Changes to a minibinder against a YcxB-like protein

The target was the YcxB-like protein domain-containing protein from the Chryseobacterium group.

Target sequence: MEYYFLFLATIFCLYVIYRKATEKNLTMIKSKYLQDKNREIITKYFEKNNFERYRSASNILIYNEENDFSLNPNYQTSRIILLDKDFIYMAVIKENFRLNIPVLTKHIFLKRDLKKLLN

Starting binder sequence: QEEERRRRRRNNRDIIRIIIRFAKLKFKRSGDKESQERLAAIAAAFLKADGKGNSEKDDKIFDAVIELLDQ

Here is the predicted structure of the unmutated complex.
């Protein structure tokens, strides 16, 4: 019992450290479409999910998600999309506070969803 | 309210850092030295504004990077 808990805790801690170190790095997704079509598709996706638009231009989309949970009321998550021809660069970050737990899974889900829409 | 505004401002500056880093890599790969130079000036202005609490200056820097990327 003790070994399993220690092992799982260690794996979780390593994952958190990895996410904290890499949270602000951009993830590349190849699309079968070009910049204008990619922008249209991603905009519709963000609006369907009721994310709040912060910035929108021909080459960038930034949408925010307000934290609705009482345990975490002060954290805003930002989804950043940069468009360059048929490539899409994404990051999911939240308000940088030294004691904040980094974005753990939302970037994985965004990447999966965008791959489904653009591949 | 005031604490929330400070947190939002810090997050917006993190967004600007990510976009500047992307632009640096893009212009380095393309070899566009003019854009690299203009981006360096924008990045210097961004660092000079650090800690001054001026959201209007941050917005101007953000717009400048976006415009540079869009050319």
């Amino acid at each position: 019992m003790e070994y399993y808990f220690l092992f799982l805790a260690t794996i979780f801690c390593l994952y958190v450290i990895y996410r904290k170190a890499t949270e602000k790095n951009l993830t590349m997704i190849k699309s079968k479409y070009l910049q204008d079509k990619n922008r249209e598709i991603i905009t519709k996706y963000f609006e369907k999910n009721n994310f709040e638009r912060y910035r929108s231009a021909s080459n960038i989309l930034i949408y925010n998600e307000e934290n609705d949970f009482s345990l975490n009321p002060n954290y805003q998550t930002s989804r950043i999309i940069l468009l360059d021809k048929d490539f899409i660069y994404m990051a999911v970050i939240k308000e940088n506070f030294r004691l904040n737990i980094p974005v753990l899974t939302k970037h994985i889900f965004l990447k999966r969803d965008l791959k489904k829409l653009l591949n | 309210q005031e604490e929330e505004r400070r947190r939002r401002r810090r997050n917006n500056r993190d967004i600007i850092r990510i976009i500047i880093r992307f632009a640096k890599l893009k212009f380095k790969r393309s070899g566009d030295k003019e854009s690299q130079e203009r981006l360096a000036a924008i990045a210097a202005a961004f660092l000079k504004a650090d800690g001054k609490g001026n959201s209007e200056k941050d917005d101007k820097i953000f717009d400048a990077v976006i415009e540079l990327l869009d050319q």

All structures and binding effects here were predicted by a model, so experiments might show something different.

1. The first mutant combined N11W, F62E and I66V. In the starting binder, loop residue N11 hydrogen-bonded to target S78. On helix 3, F62 lay against target R55, I60 and I62, and I66 against I60. The mutant ranked about level, so the starting sequence remained the working design. W11 kept the hydrogen bond and spread over target N64, Q76, S78, I93 and E95. E62 traded both isoleucine contacts for a salt bridge to target R55, while V66 touched R55 and I60. Gains and losses may have cancelled.

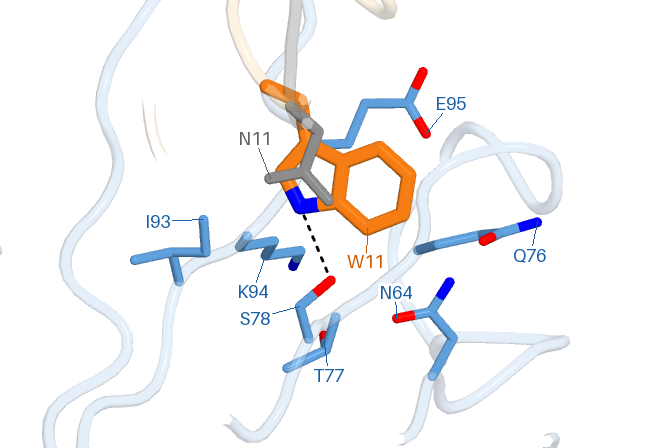
N11W near target Q76, S78 and E95, with the old side chain gray, the new one orange and target residues blue. These views use one predicted model apiece and draw its polar contacts as dashes; some don't hold up in repeat predictions, and the text doesn't count them.

2. F22N and D59Q came next. F22, on helix 1, had rested on target L26, L82 and Y89, and D59, on helix 3, had paired with target R55. These changes were predicted to weaken binding greatly. No reliable pose emerged, but a small polar amide was probably a poor substitute for a ring on that hydrophobic patch, and removing the charge may also have hurt.

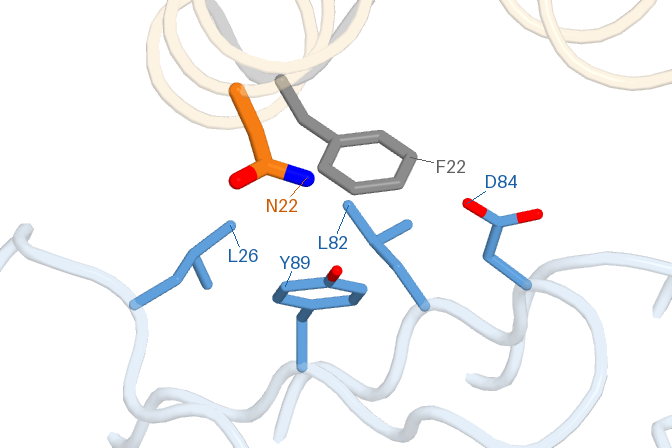
F22N beside target L26, L82, D84 and Y89.

3. I18W and D70L replaced a helix 1 isoleucine touching target K24, L26 and I93, and a helix 3 aspartate hydrogen-bonded to target S58. The mutant ranked far lower. It could not be placed on the target with confidence, so crowding by tryptophan and loss of the hydrogen bond were only possible explanations.

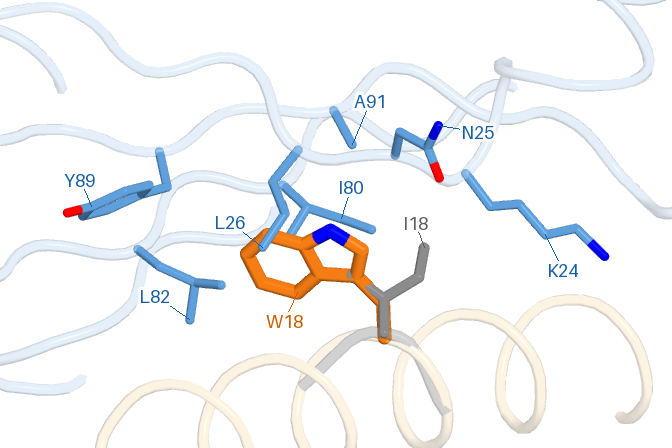
I18W laid onto the earlier design's pose, near target K24, L26 and I80.

4. I18W returned with D14Q and L69Q. Binder D14 had formed a salt bridge with target K24, which I18 also touched, and L69 had grazed target N59. Binding was predicted to be weaker. W18 kept the isoleucine's partners and added target I80 and A91, so the ring could be accommodated, and Q69 still grazed N59. However, Q14 moved to target E95, and binder K26 parted from target D84. Two lost salt bridges may have outweighed the extra packing.

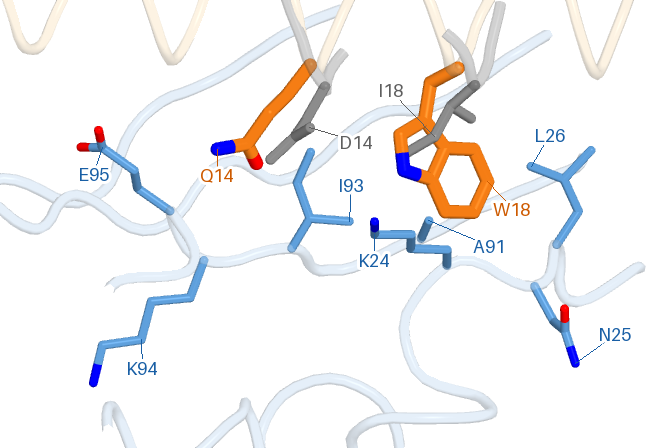
I18W and D14Q with target K24, L26, I93 and E95.

5. This mutant joined N11W to R17E and L25I. N11 had its hydrogen bond to target S78, while R17 and L25, on helix 1, had no lasting partners. It ranked higher and became the working design. W11 retained the bond and covered target N64, Q76, S78 and E95, E17 formed a salt bridge with target K24, and I25 met target Y89. More buried surface and an acid beside the lysine plausibly helped, though no change was tested alone.

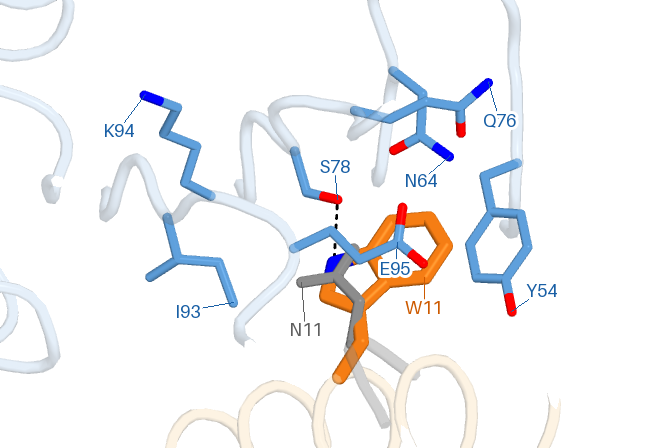
N11W among target N64, Q76, S78 and E95.

6. R7Q, R10A and D70F were made together. In the binder's loop, R7 had touched target Y75 and paired with E95, and R10 had brushed target N96. D70 had bonded to target S58. The mutant was far inferior by the score. Q7 and A10 made only glancing contacts, while F70 settled on target N59 and I60. That packing apparently did not repay the lost polar interactions.

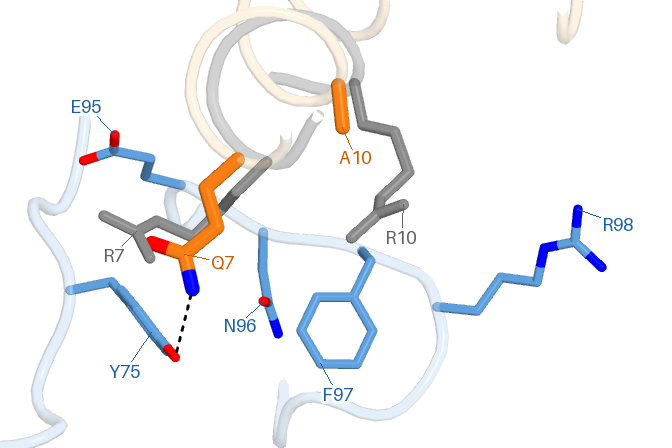
R7Q and R10A near target Y75, E95 and N96.

7. N12M, E17R and I19M altered, respectively, a loop residue hydrogen-bonded to target Y54, a partner of target K24, and a helix 1 contact with target I60. Predicted binding hardly moved, and the working design stood. M19 still reached I60, but the hydrogen bond and salt bridge disappeared. New hydrogen bonds from binder R8 and R10 to target E95 and N96 may have compensated.

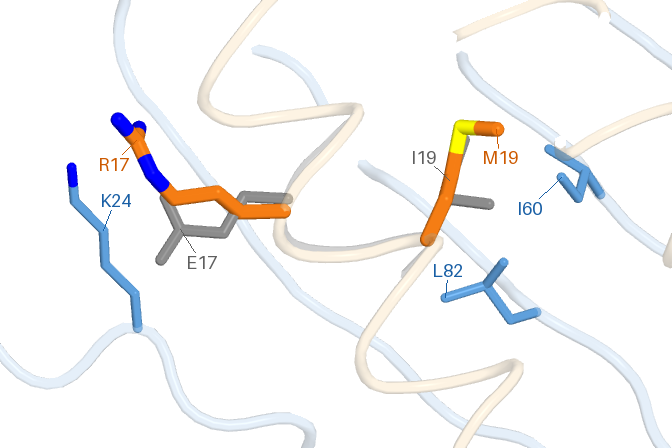
I19M and E17R with target K24, I60 and L82.

8. I18T was paired with I25L. By now I18 contacted target K24, L26, I80, A91 and I93, and I25 contacted target Y89. The mutant was predicted to bind more weakly. L25 kept Y89 and added target L26, but T18 held only I80. The smaller, polar threonine probably left a largely hydrophobic hollow underfilled.

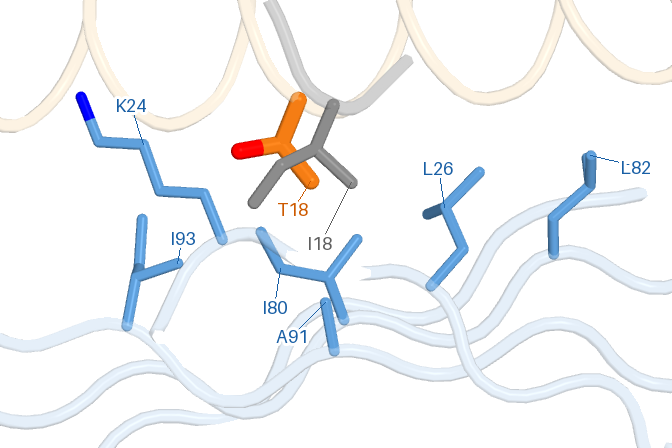
I18T among target K24, L26, I80, A91 and I93.

9. E17D, I18F and D59E each kept the side chain's chemical class. E17 had paired with target K24, I18 had sat between target L26, I80 and their neighbors, and D59 had only grazed target R55. The mutant ranked much lower. F18 kept the same partners and E59 gained a salt bridge to R55, but the shorter D17 scarcely reached K24. That loss or an awkward fit of the ring could have been responsible.

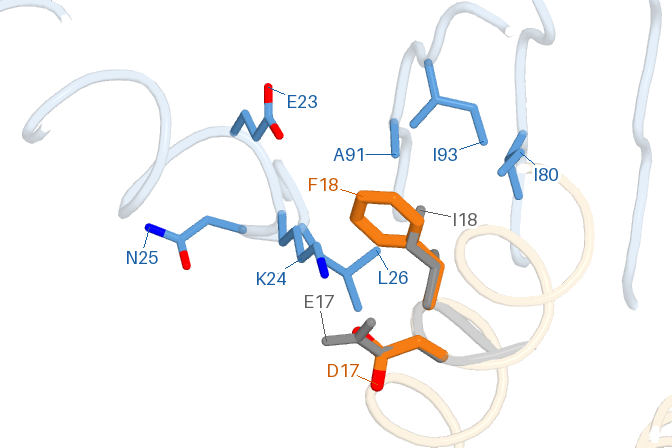
I18F and E17D near target K24, L26 and I93.

10. R7Y and R29Q removed two arginines. R7 had engaged target Y75 and E95, while R29, on helix 1, had touched target F87 and hydrogen-bonded to Y89. The pair was predicted to strengthen binding and entered the working design. Neither new residue held a steady contact. Instead the pose shifted: binder W11 left target N64 and S78 and gained R55 and I62, and binder R9 made a backbone hydrogen bond with target Y54. The benefit may have come from this reseating, whose cause the contacts did not explain.

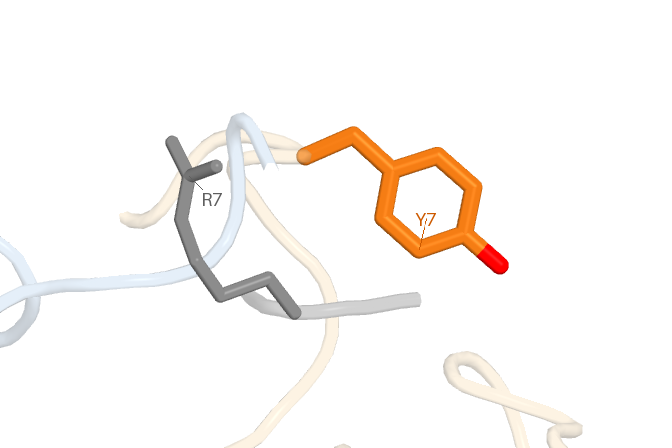
R7Y with the old binder laid onto the new pose and no target residue close enough to draw.

11. The next changes were I19F, A49L and F62E. I19 and F62 had shared target I60, with F62 also covering R55 and I62, while A49, on helix 2, had no regular partner. Predicted binding weakened sharply. F19 reached target I60, I62 and L82, E62 made only a salt bridge to R55, and L49 stayed unengaged. The binder moved, losing the new R9 and W11 contacts, perhaps because its hydrophobic face had been reshaped.

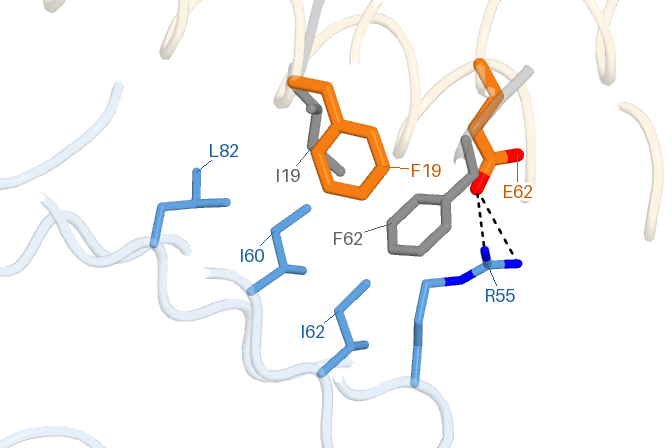
I19F and F62E beside target R55, I60, I62 and L82.

12. R6Y and I15E accompanied E17D. Loop residue R6 had skimmed target R55, I15 on helix 1 had nestled against target I62, S78 and I80, and E17 had paired with target K24. The mutant ranked far below the working design. In a shifted pose, Y6 had no stable partner and D17 kept the salt bridge. E15 still lay against both isoleucines, so the cost of burying a charge was a likely culprit.

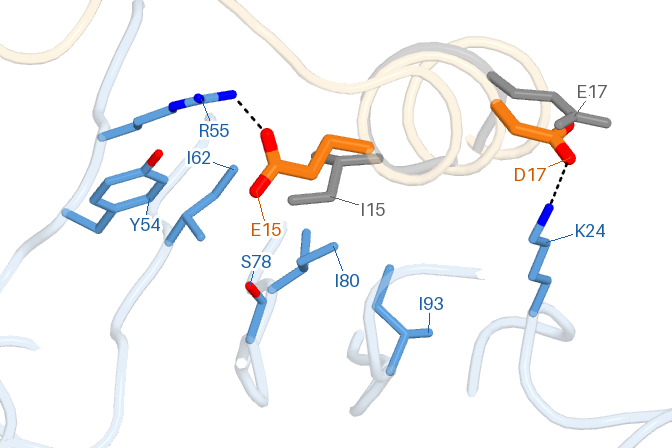
I15E and E17D with target K24, I62, S78 and I80.

13. R6P and R9F both fell in the binder's loop, where R6 had lightly touched target R55 and R9 had made its backbone bond with target Y54. Binding was predicted to be much weaker. Neither replacement engaged the target, and binder W11 and I15 lost target I62 as the pose changed. Although a backbone bond needs no particular side chain, these changes may have disfavored the loop shape that presented it.

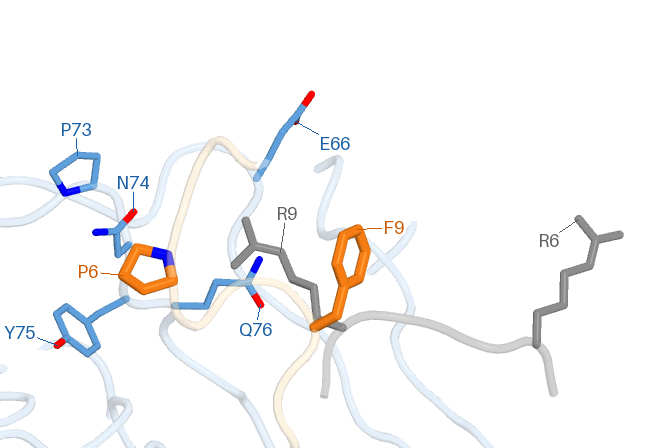
R9F and R6P near target E66, N74 and Y75.

14. I18L and D59S changed the isoleucine on target K24, L26 and I93 and the aspartate again paired with target R55. By the score, this mutant was greatly inferior. L18 lost I93, S59 hardly reached R55, and binder R9 lost its bond to target Y54. Leucine's different branching may have fitted poorly, but its effect could not be separated from the missing salt bridge.

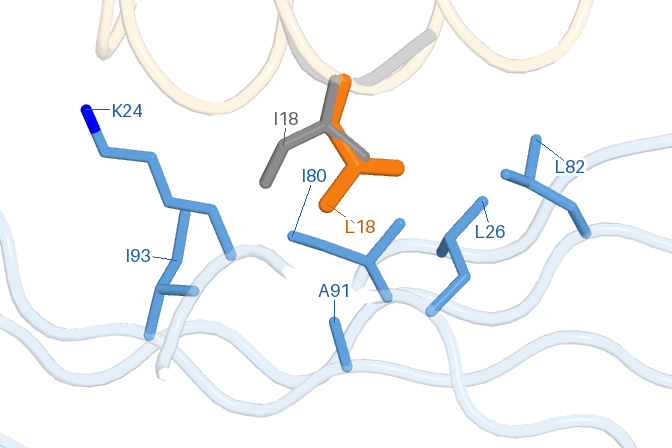
I18L among target K24, L26, I80 and I93.

15. Y7R and R10D replaced a tyrosine with no steady partner and an arginine now salt-bridged to target E95. The ranking was essentially unchanged, and neither change was kept. D10 only brushed target Y54, while R7 paired with target E66, so one salt bridge may have stood in for another.

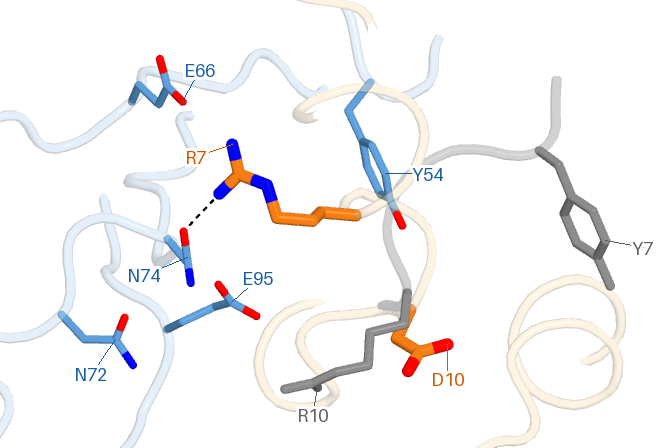
R10D and Y7R with target Y54, E66 and E95.

16. A45E was combined with I66V and D70S. A45, on helix 2, had no persistent contact. I66 had touched target I60 and made a backbone hydrogen bond with N59, and D70 had bonded to target S58 and leaned on N59. The mutant was predicted to bind about as tightly and was not adopted. E45 stayed free, V66 kept only I60, and S70 just grazed N59, suggesting that the hydrogen bonds at this end of helix 3 added little.

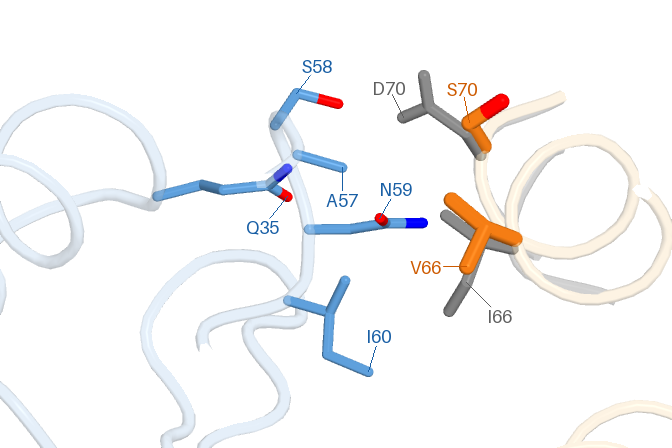
I66V and D70S near target S58, N59 and I60.

17. I66V and D70S were then combined with F62E. The old residues had spanned target S58, N59 and I60 and, through F62, R55 and I62. This mutant ranked lower. In an altered pose, V66 and S70 made little or no contact. E62 paired with R55 but left both isoleucines, and binder D59 lost its own bridge to R55. Comparison with mutant 16 pointed to F62E, whose cost N11W may have masked in mutant 1.

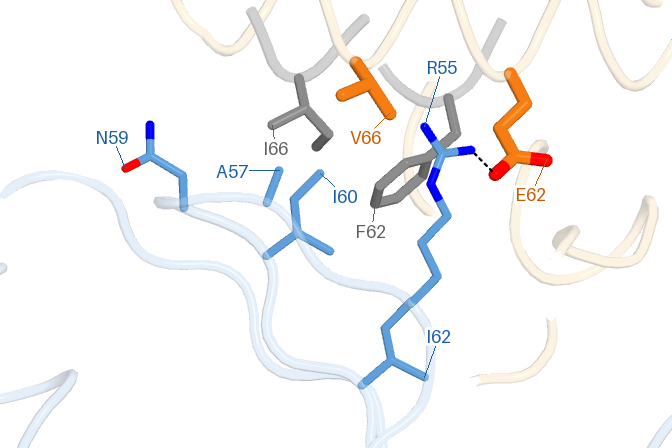
F62E and I66V beside target R55, I60 and I62.

18. Y7R and D70S exchanged the unengaged loop tyrosine and the aspartate contacting target S58 and N59. The score was comparable, leaving the working design in place. R7 found no lasting partner this time, and S70 only skimmed N59. Both positions seemed tolerant in this pose.

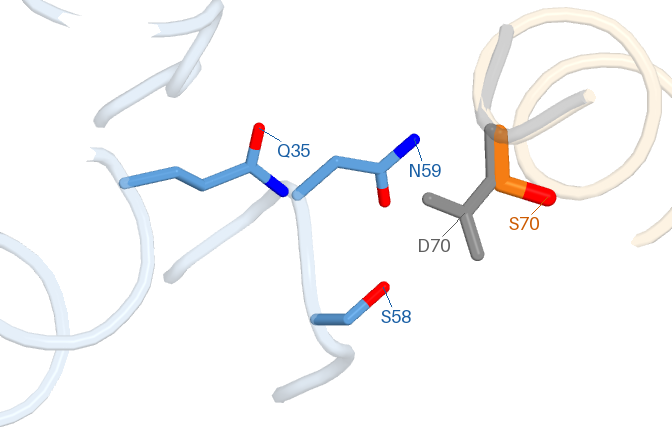
D70S with target Q35, S58 and N59.

19. R10E, I66V and D70T altered the binder's salt bridge to target E95 and its contacts along target S58, N59 and I60. Predicted binding stayed much the same, and the changes were set aside. E10 made a backbone hydrogen bond with target Y54, while V66 and T70 retained only faint contacts. The lost interactions were probably peripheral, or partly offset by the new bond.

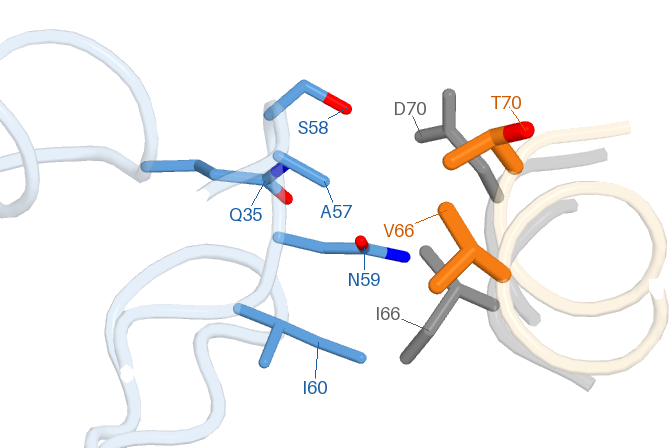
I66V and D70T near target A57, S58, N59 and I60.

The best design overall was mutant 10, which carried R7Y, N11W, R17E, L25I and R29Q. It ranked far higher than the starting binder, and its interface was predicted with confidence.

Final binder sequence: QEEERRYRRRWNRDIIEIIIRFAKIKFKQSGDKESQERLAAIAAAFLKADGKGNSEKDDKIFDAVIELLDQ

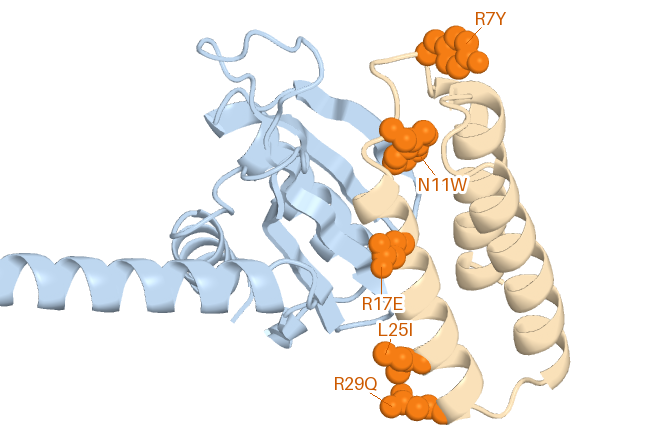
The final complex, with the target pale blue, the binder pale orange and side chains that differ from the start as orange spheres.

The predictions favored a closely fitted hydrophobic center: binder I15 on target I62 and I80, I18 on target L26 and I93, F22 on target L26, L82 and Y89, and I19 and F62 around target I60. Every mutant that replaced I15, I18 or F22 ranked lower, although each carried other changes too. In the binder's loop, the favored arrangement put tryptophan at position 11 against target Y54, R55 and I62, beside a backbone bond from R9 to target Y54.

Around that center, the predictions favored complementary charges, with binder D14 and E17 at target K24, binder D59 at target R55, and binder K26 at target D84. Binder positions 7, 10, 66 and 70 accepted several substitutions in the final pose, though large hydrophobic residues at 70 appeared only in earlier, much poorer mutants. The modelled results argued against charged or polar side chains at binder positions 15, 18, 22 and 62, against reshaping I18 even with another hydrophobic residue, and against trading central packing for a salt bridge.